Mutational analysis of a minibinder against a Stieleria neptunia DUF3102 protein

The target was the DUF3102 domain-containing protein from Stieleria neptunia.

Target sequence: MTDQPSLSTIDYGYTAVSDSPIKTTAITSAGTTIPRVAGHDPLGELAERIHKANQRFGKAFADWISVVGEQLKQARISLARKGSGNFERWCSDEIGWSPQYVRKLISAHETIERIRRTETIVSVLPSSESQCRELAKAPEELRVKAWQAAVAMAQETGKPPSANSVKQAVRNVSGPPRGERSMDRYIDVYRCG

Starting minibinder sequence: SVAELLERLWSVQDILEEKEDNGFFEPDAEGVTESDYQQTVKLVNELERLVDRFEEAMRKLFQ

Predicted structure:
């Protein structure tokens, strides 16, 4: 029992802004999904489930990326020493991973390991690719500081860091993001024939 | 495969983070319909299921 059917067919994203679907529920009690009932916060309960799931994932992912990231690092060093291999192509040929996936893993690995090495008391690690992507927009020497700032702001509000919180923290420590720069993709620009 | 799990998991995370950024989960969020709520419940269920599967895959890998 491994594969469950995806429910994605009913989740066709944003259906367009319309005042019609919301307005038709003004009188029906079934259409009221945001009740101000004492002690009830169903949207907040969903947010809490999301945050807990992301915390669980972050722990498991950190363990996995530590092992996989080390293997990837050794392969990259070996290919660089030979002066001939496209690292992403090697991942595709030997492991079967797409270049997009490899770039995401490398970015996440470097971000997570830098956070771990800089401060052993960081109890919260990035748990999403979006968080790592936003951190990567900061200068390398400020990424840990930005993450620590995002965690500190989240602790003050009682919420885990979001990608938006990370984005704000990056702005606070380094200024407006410059968009994608060659630095956060430098390790992937090795060209091979 | 783990790659497929991670791509799906990150996709769901991105959708849910965007909803959070847009204020969907705030106590006084307006315009959240029953349909929006149920759609979001399904995404959260999917996230939890994907995390369960990833944790299980890690147990098999490290045995």
């Amino acid at each position: 029992m491994t594969d469950q059917p995806s429910l994605s067919t009913i989740d066709y994203g944003y259906t367009a802004v319309s005042d019609s679907p919301i307005k038709t529920t003004a009188i029906t009690s079934a259409g009221t999904t945001i009740p101000r009932v004492a002690g009830h916060d169903p949207l907040g309960e969903l947010a809490e489930r999301i945050h807990k799931a992301n915390q669980r994932f972050g722990k498991a992912f950190a363990d996995w990326i530590s092992v996989v990231g080390e293997q990837l690092k050794q392969a990259r060093i070996s290919l660089a020493r030979k002066g001939s291999g496209n690292f992403e192509r090697w991942c595709s040929d030997e492991i079967g991973w797409s270049p997009q996936y490899v770039r995401k893993l490398i970015s996440a690995h470097e971000t997570i390991e830098r956070i771990r090495r800089t401060e052993t008391i960081v109890s919260v690690l990035p748990s999403s690719e979006s968080q790592c992507r936003e951190l990567a927009k900061a200068p390398e020497e400020l990424r840990v500081k930005a993450w620590q700032a995002a965690v500190a702001m989240a602790q003050e509000t009682g919420k885990p860091p979001s990608a938006n919180s990370v984005k704000q923290a990056v702005r606070n420590v380094s200024g407006p993001p410059r968009g994608e720069r060659s630095m956060d993709r430098y390790i992937d620009v090795y060209r091979c024939g | 495969s783990v790659a497929e799990l991670l791509e799906r998991l990150w996709s769901v995370q991105d959708i849910l983070e965007e909803k959070e950024d847009n204020g969907f989960f705030e106590p006084d969020a307006e315009g959240v319909t029953e349909s929006d709520y149920q759609q979001t419940v399904k995404l959260v269920n999917e996230l939890e299921r994907l995390v369960d599967r990833f944790e299980e895959a890690m147990r098999k890998l490290f045995q």

All structures and binding changes described here were predicted by computation, and none was observed experimentally.

For binding to the target, E20M/N45Q/L47V was predicted to be roughly neutral relative to the starting design. In binder helix 1, Glu20 had only grazed target Lys159, whereas Met20 packed against target Ile50. In helix 2, Gln45 did not keep the hydrogen bond from Asn45 to target Arg49, and shortening Leu47 to valine gave up target Ile50 and most of the contact with Ala53. The new nonpolar contact may have offset these losses. The starting design remained the current lead.

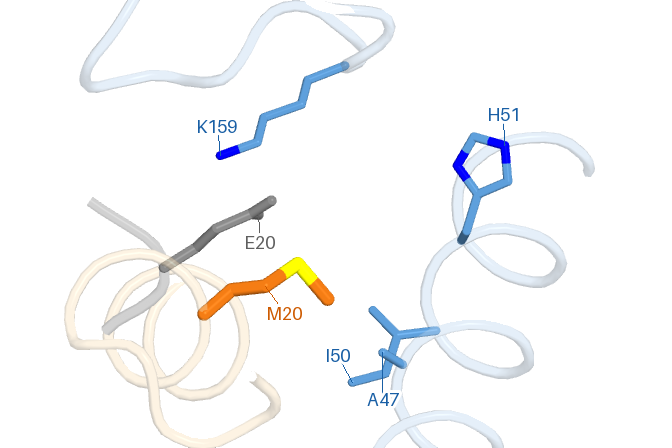
E20M with target Ala47, Ile50, His51 and Lys159, showing the old side chain in gray, the new one in orange and target residues in blue. In every panel, a dashed line is a polar contact in that particular model; the text counts only contacts that most of the models share.

With W10F, affinity for the target was predicted to increase. Trp10, in binder helix 1, had lain against target Phe57, Phe61, Tyr101 and Glu129. Phenylalanine kept these partners and also reached target Leu105, suggesting that the smaller ring sat better in this largely aromatic pocket. Farther along the helix, binder Gln13 gained contact with target Phe57, Asp14 formed a salt bridge with target Arg133, and Glu17 formed a hydrogen bond with target Ser130. This variant became the current lead.

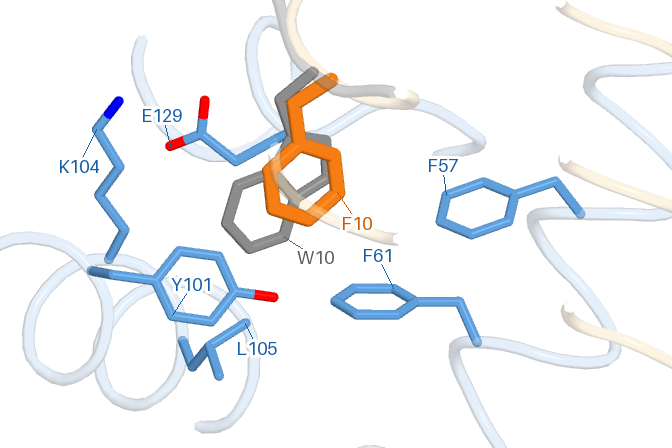
W10F among target Phe57, Phe61, Tyr101, Lys104, Leu105 and Glu129.

What L16S/E20H/E26Y produced was weaker predicted binding. In binder helix 1, Ser16 still touched target Ile50, though with less nonpolar surface to offer than leucine, and His20 lost the hydrogen bond from Glu20 to target His51. In the binder loop, Glu26 had made a salt bridge with target Lys159 and a backbone hydrogen bond to target Arg36, whereas the uncharged Tyr26 only brushed target Arg36 and Leu43. Binder Gln13 also lost contact with target Ser127 and Ser128. Any of the mutations could have been responsible, and none was kept.

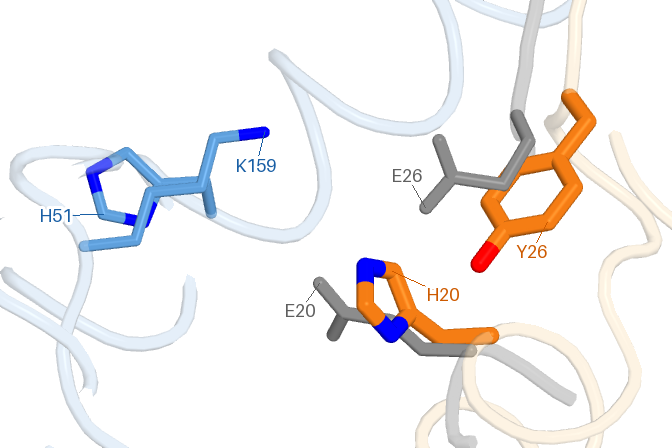
E26Y and E20H with target His51 and Lys159.

The modelled effect of E34L/L61F on binding was favorable. At the start of binder helix 2, Leu34 behaved like the glutamate it replaced, making a main-chain hydrogen bond with target Thr32 and resting on target Ile34. At the other end, Leu61 had scarcely reached target Trp64, whereas Phe61 covered target Trp64, Val67 and Val68. Better coverage of this hydrophobic patch was a plausible explanation, although neither mutation was tested alone. Both were carried forward.

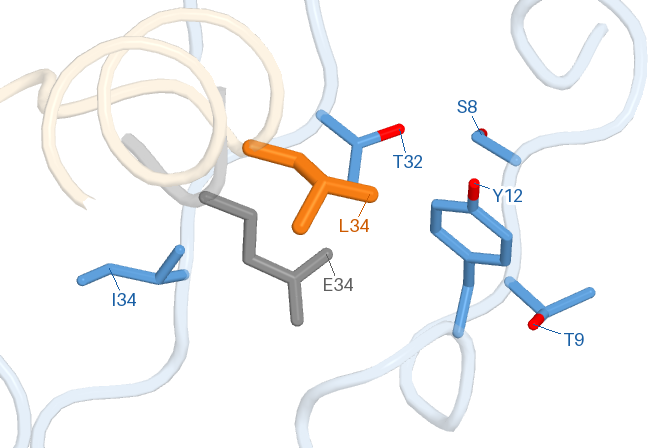
E34L with target Ser8, Thr9, Tyr12, Thr32 and Ile34.

For binding to the target, E7R was computed to be detrimental. Glu7, in binder helix 1, had packed against target Tyr101, while the longer arginine lay against target Trp97 instead. Binder Gln13 also lost its hydrogen bond to the backbone of target Ser127. A positive charge may have been poorly suited to a surface that included target Lys104, although the contacts showed no direct repulsion. The current lead was retained.

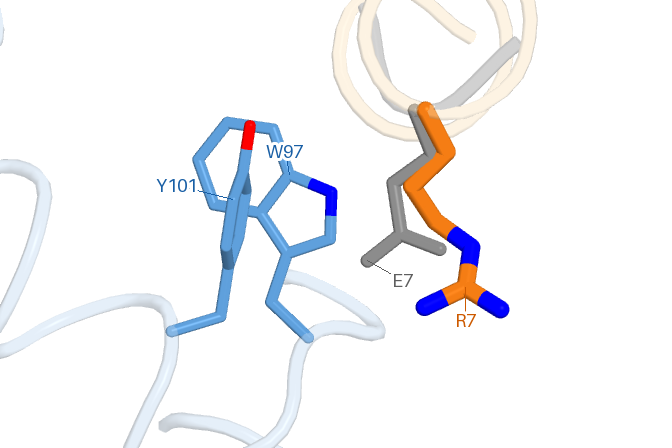
E7R with target Trp97 and Tyr101.

With L6Q/L9I/F54Y, affinity for the target was expected to increase. In binder helix 1, Leu6 had contacted target Phe57, Phe61 and Trp64. Gln6 exchanged Phe57 for target Tyr101, to which it also hydrogen-bonded, and Ile9 stayed on target Phe57 as leucine had. In helix 2, Tyr54 kept target Phe57, Ala60 and Phe61 but lost Trp64. Elsewhere, binder Glu7 gained a salt bridge with target Lys104, while binder Glu20 lost its bond to target His51. The new polar interactions around the aromatic pocket may have outweighed the losses. The variant, with all three mutations, became the current lead.

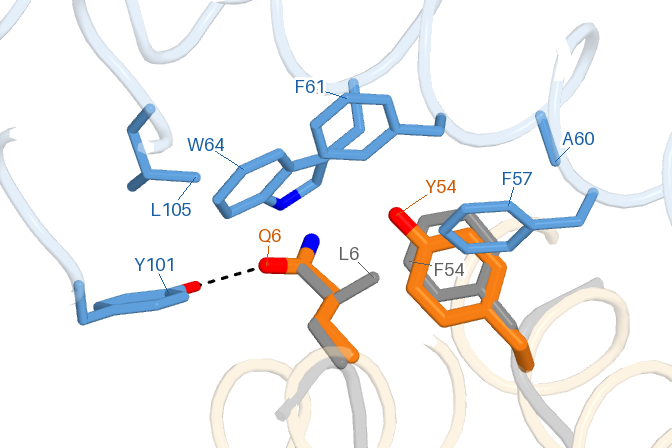
L6Q and F54Y with target Phe57, Ala60, Phe61, Trp64, Tyr101 and Leu105.

What Q38I/N45A produced in the model was essentially unaltered binding. Position 38, in binder helix 2, made no stable target contact as either glutamine or isoleucine. Ala45 could not reproduce the hydrogen bond from Asn45 to target Arg49, which suggested that this bond contributed little, as is common when water can compete for the partners. The current lead was unchanged.

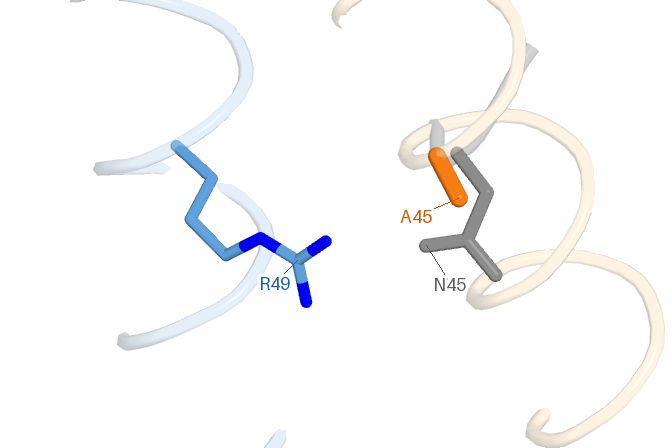
N45A with target Arg49.

The predicted effect of A3F/I9H/V41I on binding was strongly detrimental. In binder helix 1, Phe3 added target Trp97 to the Tyr101 contact made by alanine, and His9 stayed on target Phe57 while adding a hydrogen bond to target Asn54. In helix 2, Ile41 touched target Leu46 as valine had. However, binder Glu7 lost both its packing against target Tyr101 and its salt bridge with target Lys104. Extra bulk at position 3 or a polar ring at position 9 may have unsettled helix 1, but the contacts did not fully explain so large a loss. The variant was discarded.

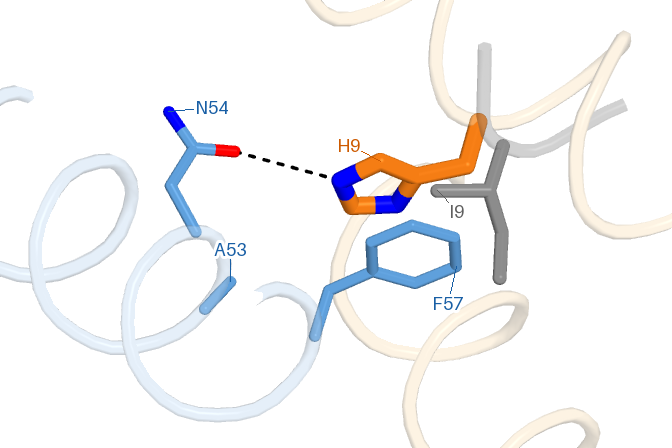
I9H with target Ala53, Asn54 and Phe57.

For binding to the target, N45H/E48R was predicted to be about neutral. In binder helix 2, His45 preserved the hydrogen bond to target Arg49. Arg48 gave up the salt bridge from Glu48 to the same residue and placed a positive charge near target Arg56. This apparently unfavorable exchange may have been tolerated because flexible, solvent-exposed charges are well screened. The mutations were not carried forward.

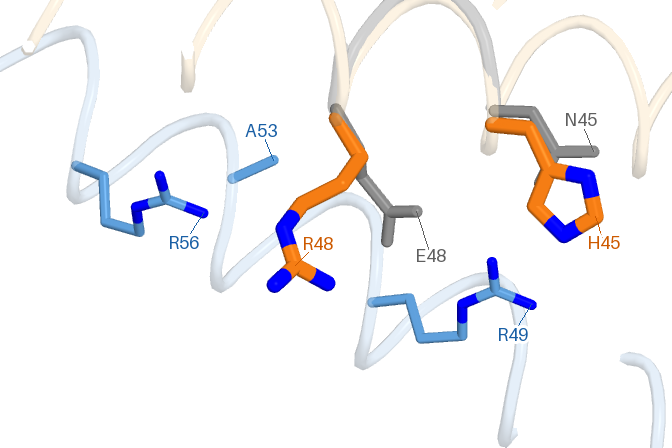
E48R and N45H with target Arg49, Ala53 and Arg56.

With F10K/N45Q, affinity for the target was predicted to decrease sharply. Binder Phe10 had contacted target Phe57, Phe61, Lys104 and Glu129, whereas Lys10 merely grazed target Ser130, and binder Glu7 lost its salt bridge as well. Gln45 again lacked the hydrogen bond to target Arg49. Because that loss had been tolerated in earlier variants, replacing the pocket's aromatic ring with a charged chain was the likelier cause. The current lead was kept.

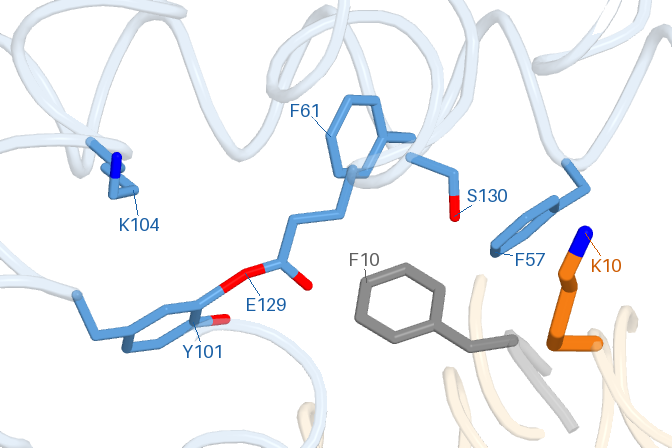
F10K with target Phe57, Phe61, Tyr101, Lys104, Glu129 and Ser130.

What Q6L/E7Y/F10I produced was much weaker computed binding. In binder helix 1, Leu6 still packed among the target's aromatic residues but could not hydrogen-bond to target Tyr101. Tyr7 lost the contacts of Glu7 with target Tyr101 and Lys104, and Ile10 retained only a marginal contact with target Glu129. Hydrophobicity alone seemed insufficient at position 10, where a branched side chain did not reach the rings that phenylalanine had, although the simultaneous losses could not be separated. The variant was rejected.

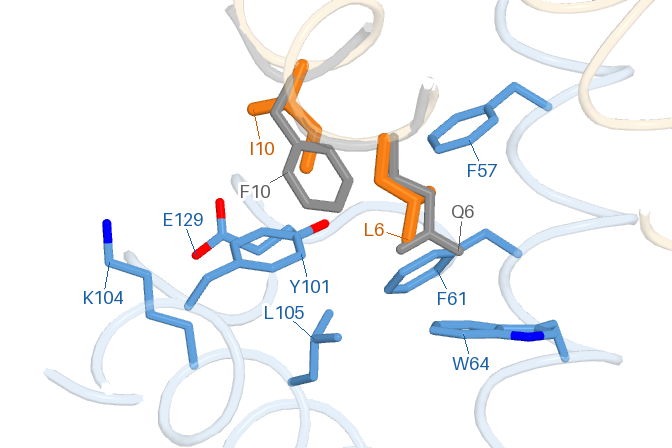
Q6L and F10I with target Phe57, Phe61, Trp64, Tyr101, Lys104 and Glu129.

The effect of I9S/L16F on modelled binding was detrimental. Both helix 1 positions kept their partners, with binder Ser9 on target Phe57 and binder Phe16 on target Ile50. Elsewhere, binder Glu7 and Phe10 lost target Lys104, and binder Phe25 lost target Leu46. Serine probably covered the aromatic ring less well than isoleucine, and the larger Phe16 may have disturbed neighboring packing. Neither mutation was kept.

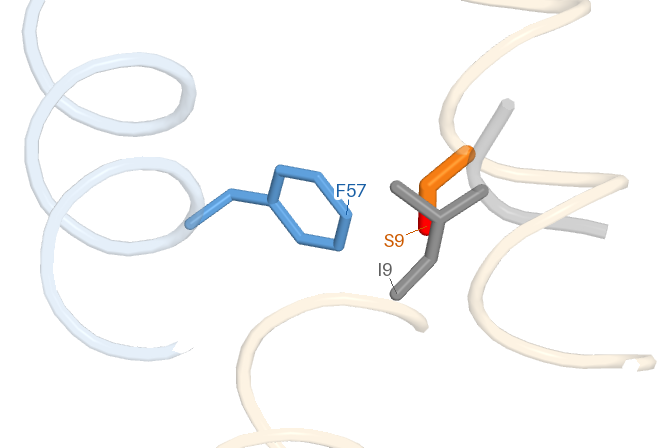
I9S with target Phe57.

For binding to the target, F10Y/D21A/Y37H was predicted to be highly detrimental. The binder shifted on the target, with Tyr10 keeping only target Phe57 and Ala21 losing the contact of Asp21 with target Asn164. In binder helix 2, Tyr37 had spanned target Ile34, Pro42, Leu43 and Leu46, whereas the smaller, more polar His37 reached only Ile34. The pocket at position 10 may not have accommodated a hydroxyl group, and histidine may have suited the nonpolar patch poorly. The current lead was retained.

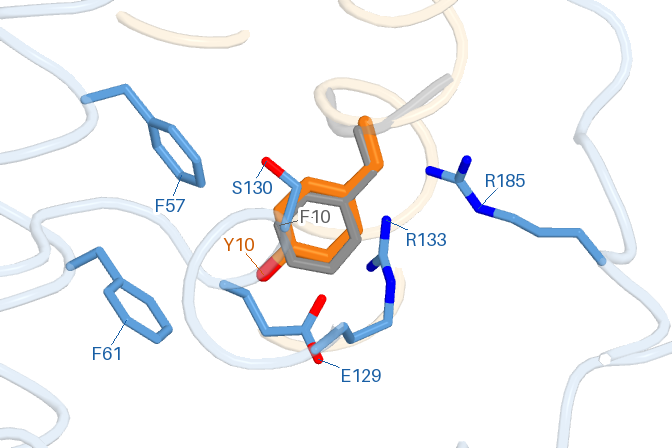
F10Y, with the old binder laid onto the new pose, near target Phe57, Phe61, Glu129, Ser130, Arg133 and Arg185.

With Q6W/E20Q/F25A, affinity for the target was expected to fall steeply. Binder Trp6 added contacts with target Ile65 and Leu105 but lacked the hydrogen bond to target Tyr101, and the adjacent Glu7 lost its salt bridge. Binder Gln20 lay against target Ile50, whereas glutamate had skimmed target Pro160 and Ser162. In the loop, trimming Phe25 to alanine removed its packing against target Leu46, Ala47 and Ile50. Loss of this hydrophobic anchor, crowding at position 6, or both could have accounted for the result, and the variant was dropped.

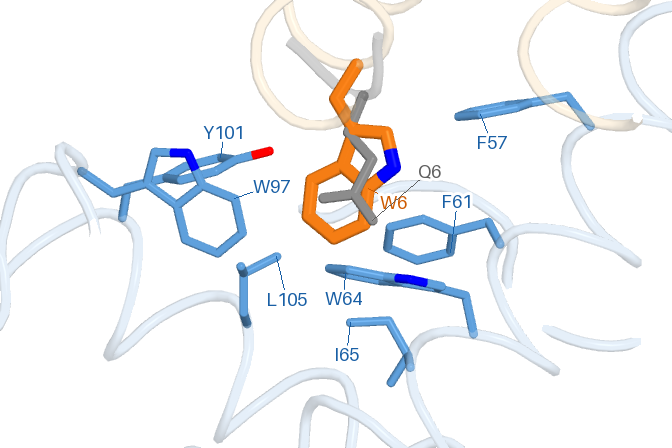
Q6W with target Phe57, Phe61, Trp64, Ile65, Trp97, Tyr101 and Leu105.

What E17I/D21E/F25Q produced was far weaker predicted binding. In binder helix 1, Ile17 could not make the hydrogen bonds of Glu17 to target Ser128 and Ser130, and Glu21 hardly reached target Asn164. The polar Gln25 left the hydrophobic patch that Phe25 had occupied. The binder changed position, and the salt bridges from binder Asp14 to target Arg133 and from binder Glu26 to target Lys159 were lost. Removing polar and nonpolar anchors together probably loosened this end of the interface. The mutations were not adopted.

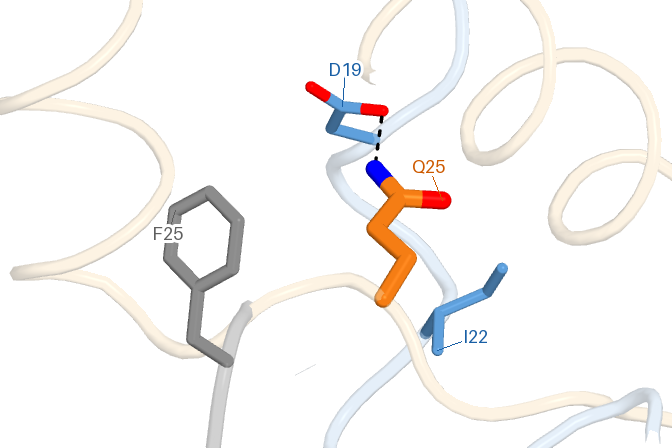
F25Q, with the old binder laid onto the new pose, near target Asp19 and Ile22.

The computed effect of F24Y/A29F/Y37F on binding was approximately neutral. In the binder loop, Tyr24 rested on target Leu43 as phenylalanine had, and position 29 kept its hydrogen bond to target Arg36, which used the binder backbone. In helix 2, Phe37 retained target Ile34, Pro42, Leu43 and Leu46, suggesting that the ring mattered more there than the hydroxyl. The current lead was unchanged.

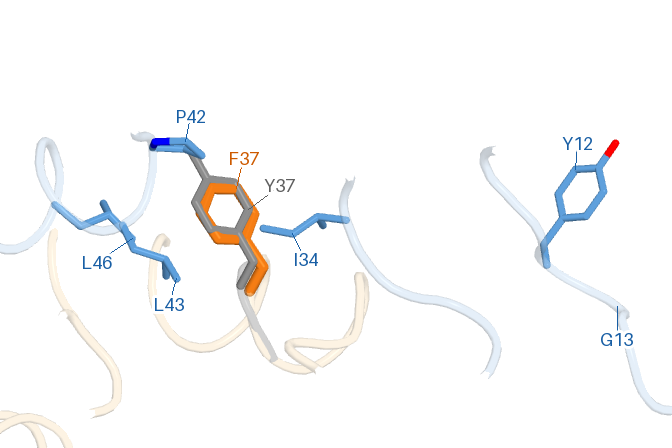
Y37F with target Tyr12, Gly13, Ile34, Pro42, Leu43 and Leu46.

For binding to the target, Q13M was predicted to be strongly detrimental. Gln13, in binder helix 1, had hydrogen-bonded to target Asn54 and the backbone of target Ser127 while packing against Ser128. Methionine, similar in size but lacking the amide, lay against target Phe57 instead. Binder Glu17 also lost its bonds to target Ser128 and Ser130, and binder Glu26 its salt bridge with target Lys159. This single mutation suggested that the glutamine supported a wider polar network, and it was not kept.

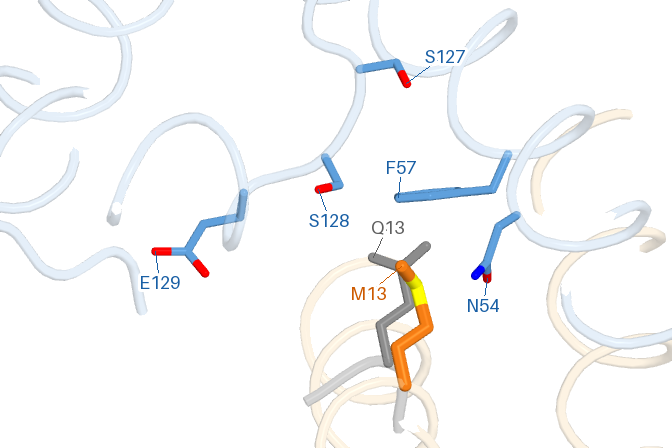
Q13M with target Asn54, Phe57, Ser127, Ser128 and Glu129.

The best design overall carried L6Q/L9I/W10F/E34L/F54Y/L61F. Its predicted binding was far better than that of the starting design, and its interface was modelled with confidence.

Final minibinder sequence: SVAELQERIFSVQDILEEKEDNGFFEPDAEGVTLSDYQQTVKLVNELERLVDRYEEAMRKFFQ

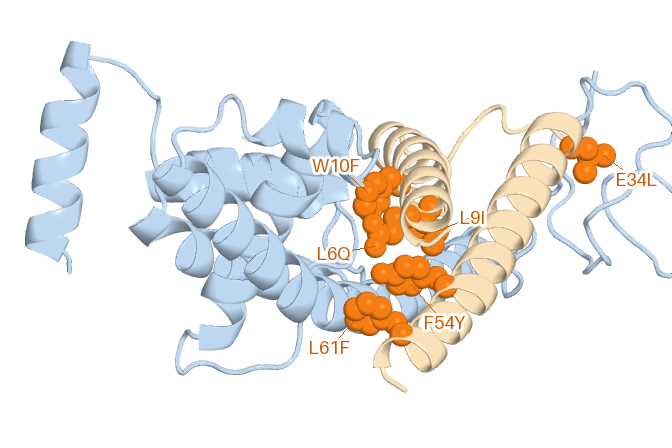
The whole final complex, with the target in pale blue, the binder in pale orange and the side chains that differ from the start as orange spheres.

Taken together, the predictions favored a binder whose first helix combined a well-fitted aromatic ring with specific polar contacts. Phenylalanine was preferred at binder position 10, against target Phe57 and Phe61. It outperformed tryptophan as a single mutation, and variants that included lysine, isoleucine or tyrosine there fared far worse. Single mutations also supported binder Gln13, which bridged target Asn54 and Ser127, and glutamate over arginine at position 7, near target Tyr101 and Lys104. Less direct evidence favored binder Gln6 bonded to target Tyr101, an aliphatic residue at position 9, and acidic residues at positions 14, 17 and 26 facing target Arg133, Ser128/Ser130 and Lys159, respectively.

Elsewhere, on the evidence of combined mutations, the predictions favored aromatic rings on the target's hydrophobic patches: binder Phe25 on target Leu46, Ala47 and Ile50, tyrosine or phenylalanine at binder position 37 on target Ile34, Pro42, Leu43 and Leu46, and binder Phe61 on target Trp64 and Val67. Binder positions 38, 45 and 48 tolerated the substitutions tried. The changes to avoid, by these predictions, were removing the amide at position 13, reversing the charge at position 7, and replacing the rings at positions 10, 25 and 37 with smaller or more polar side chains.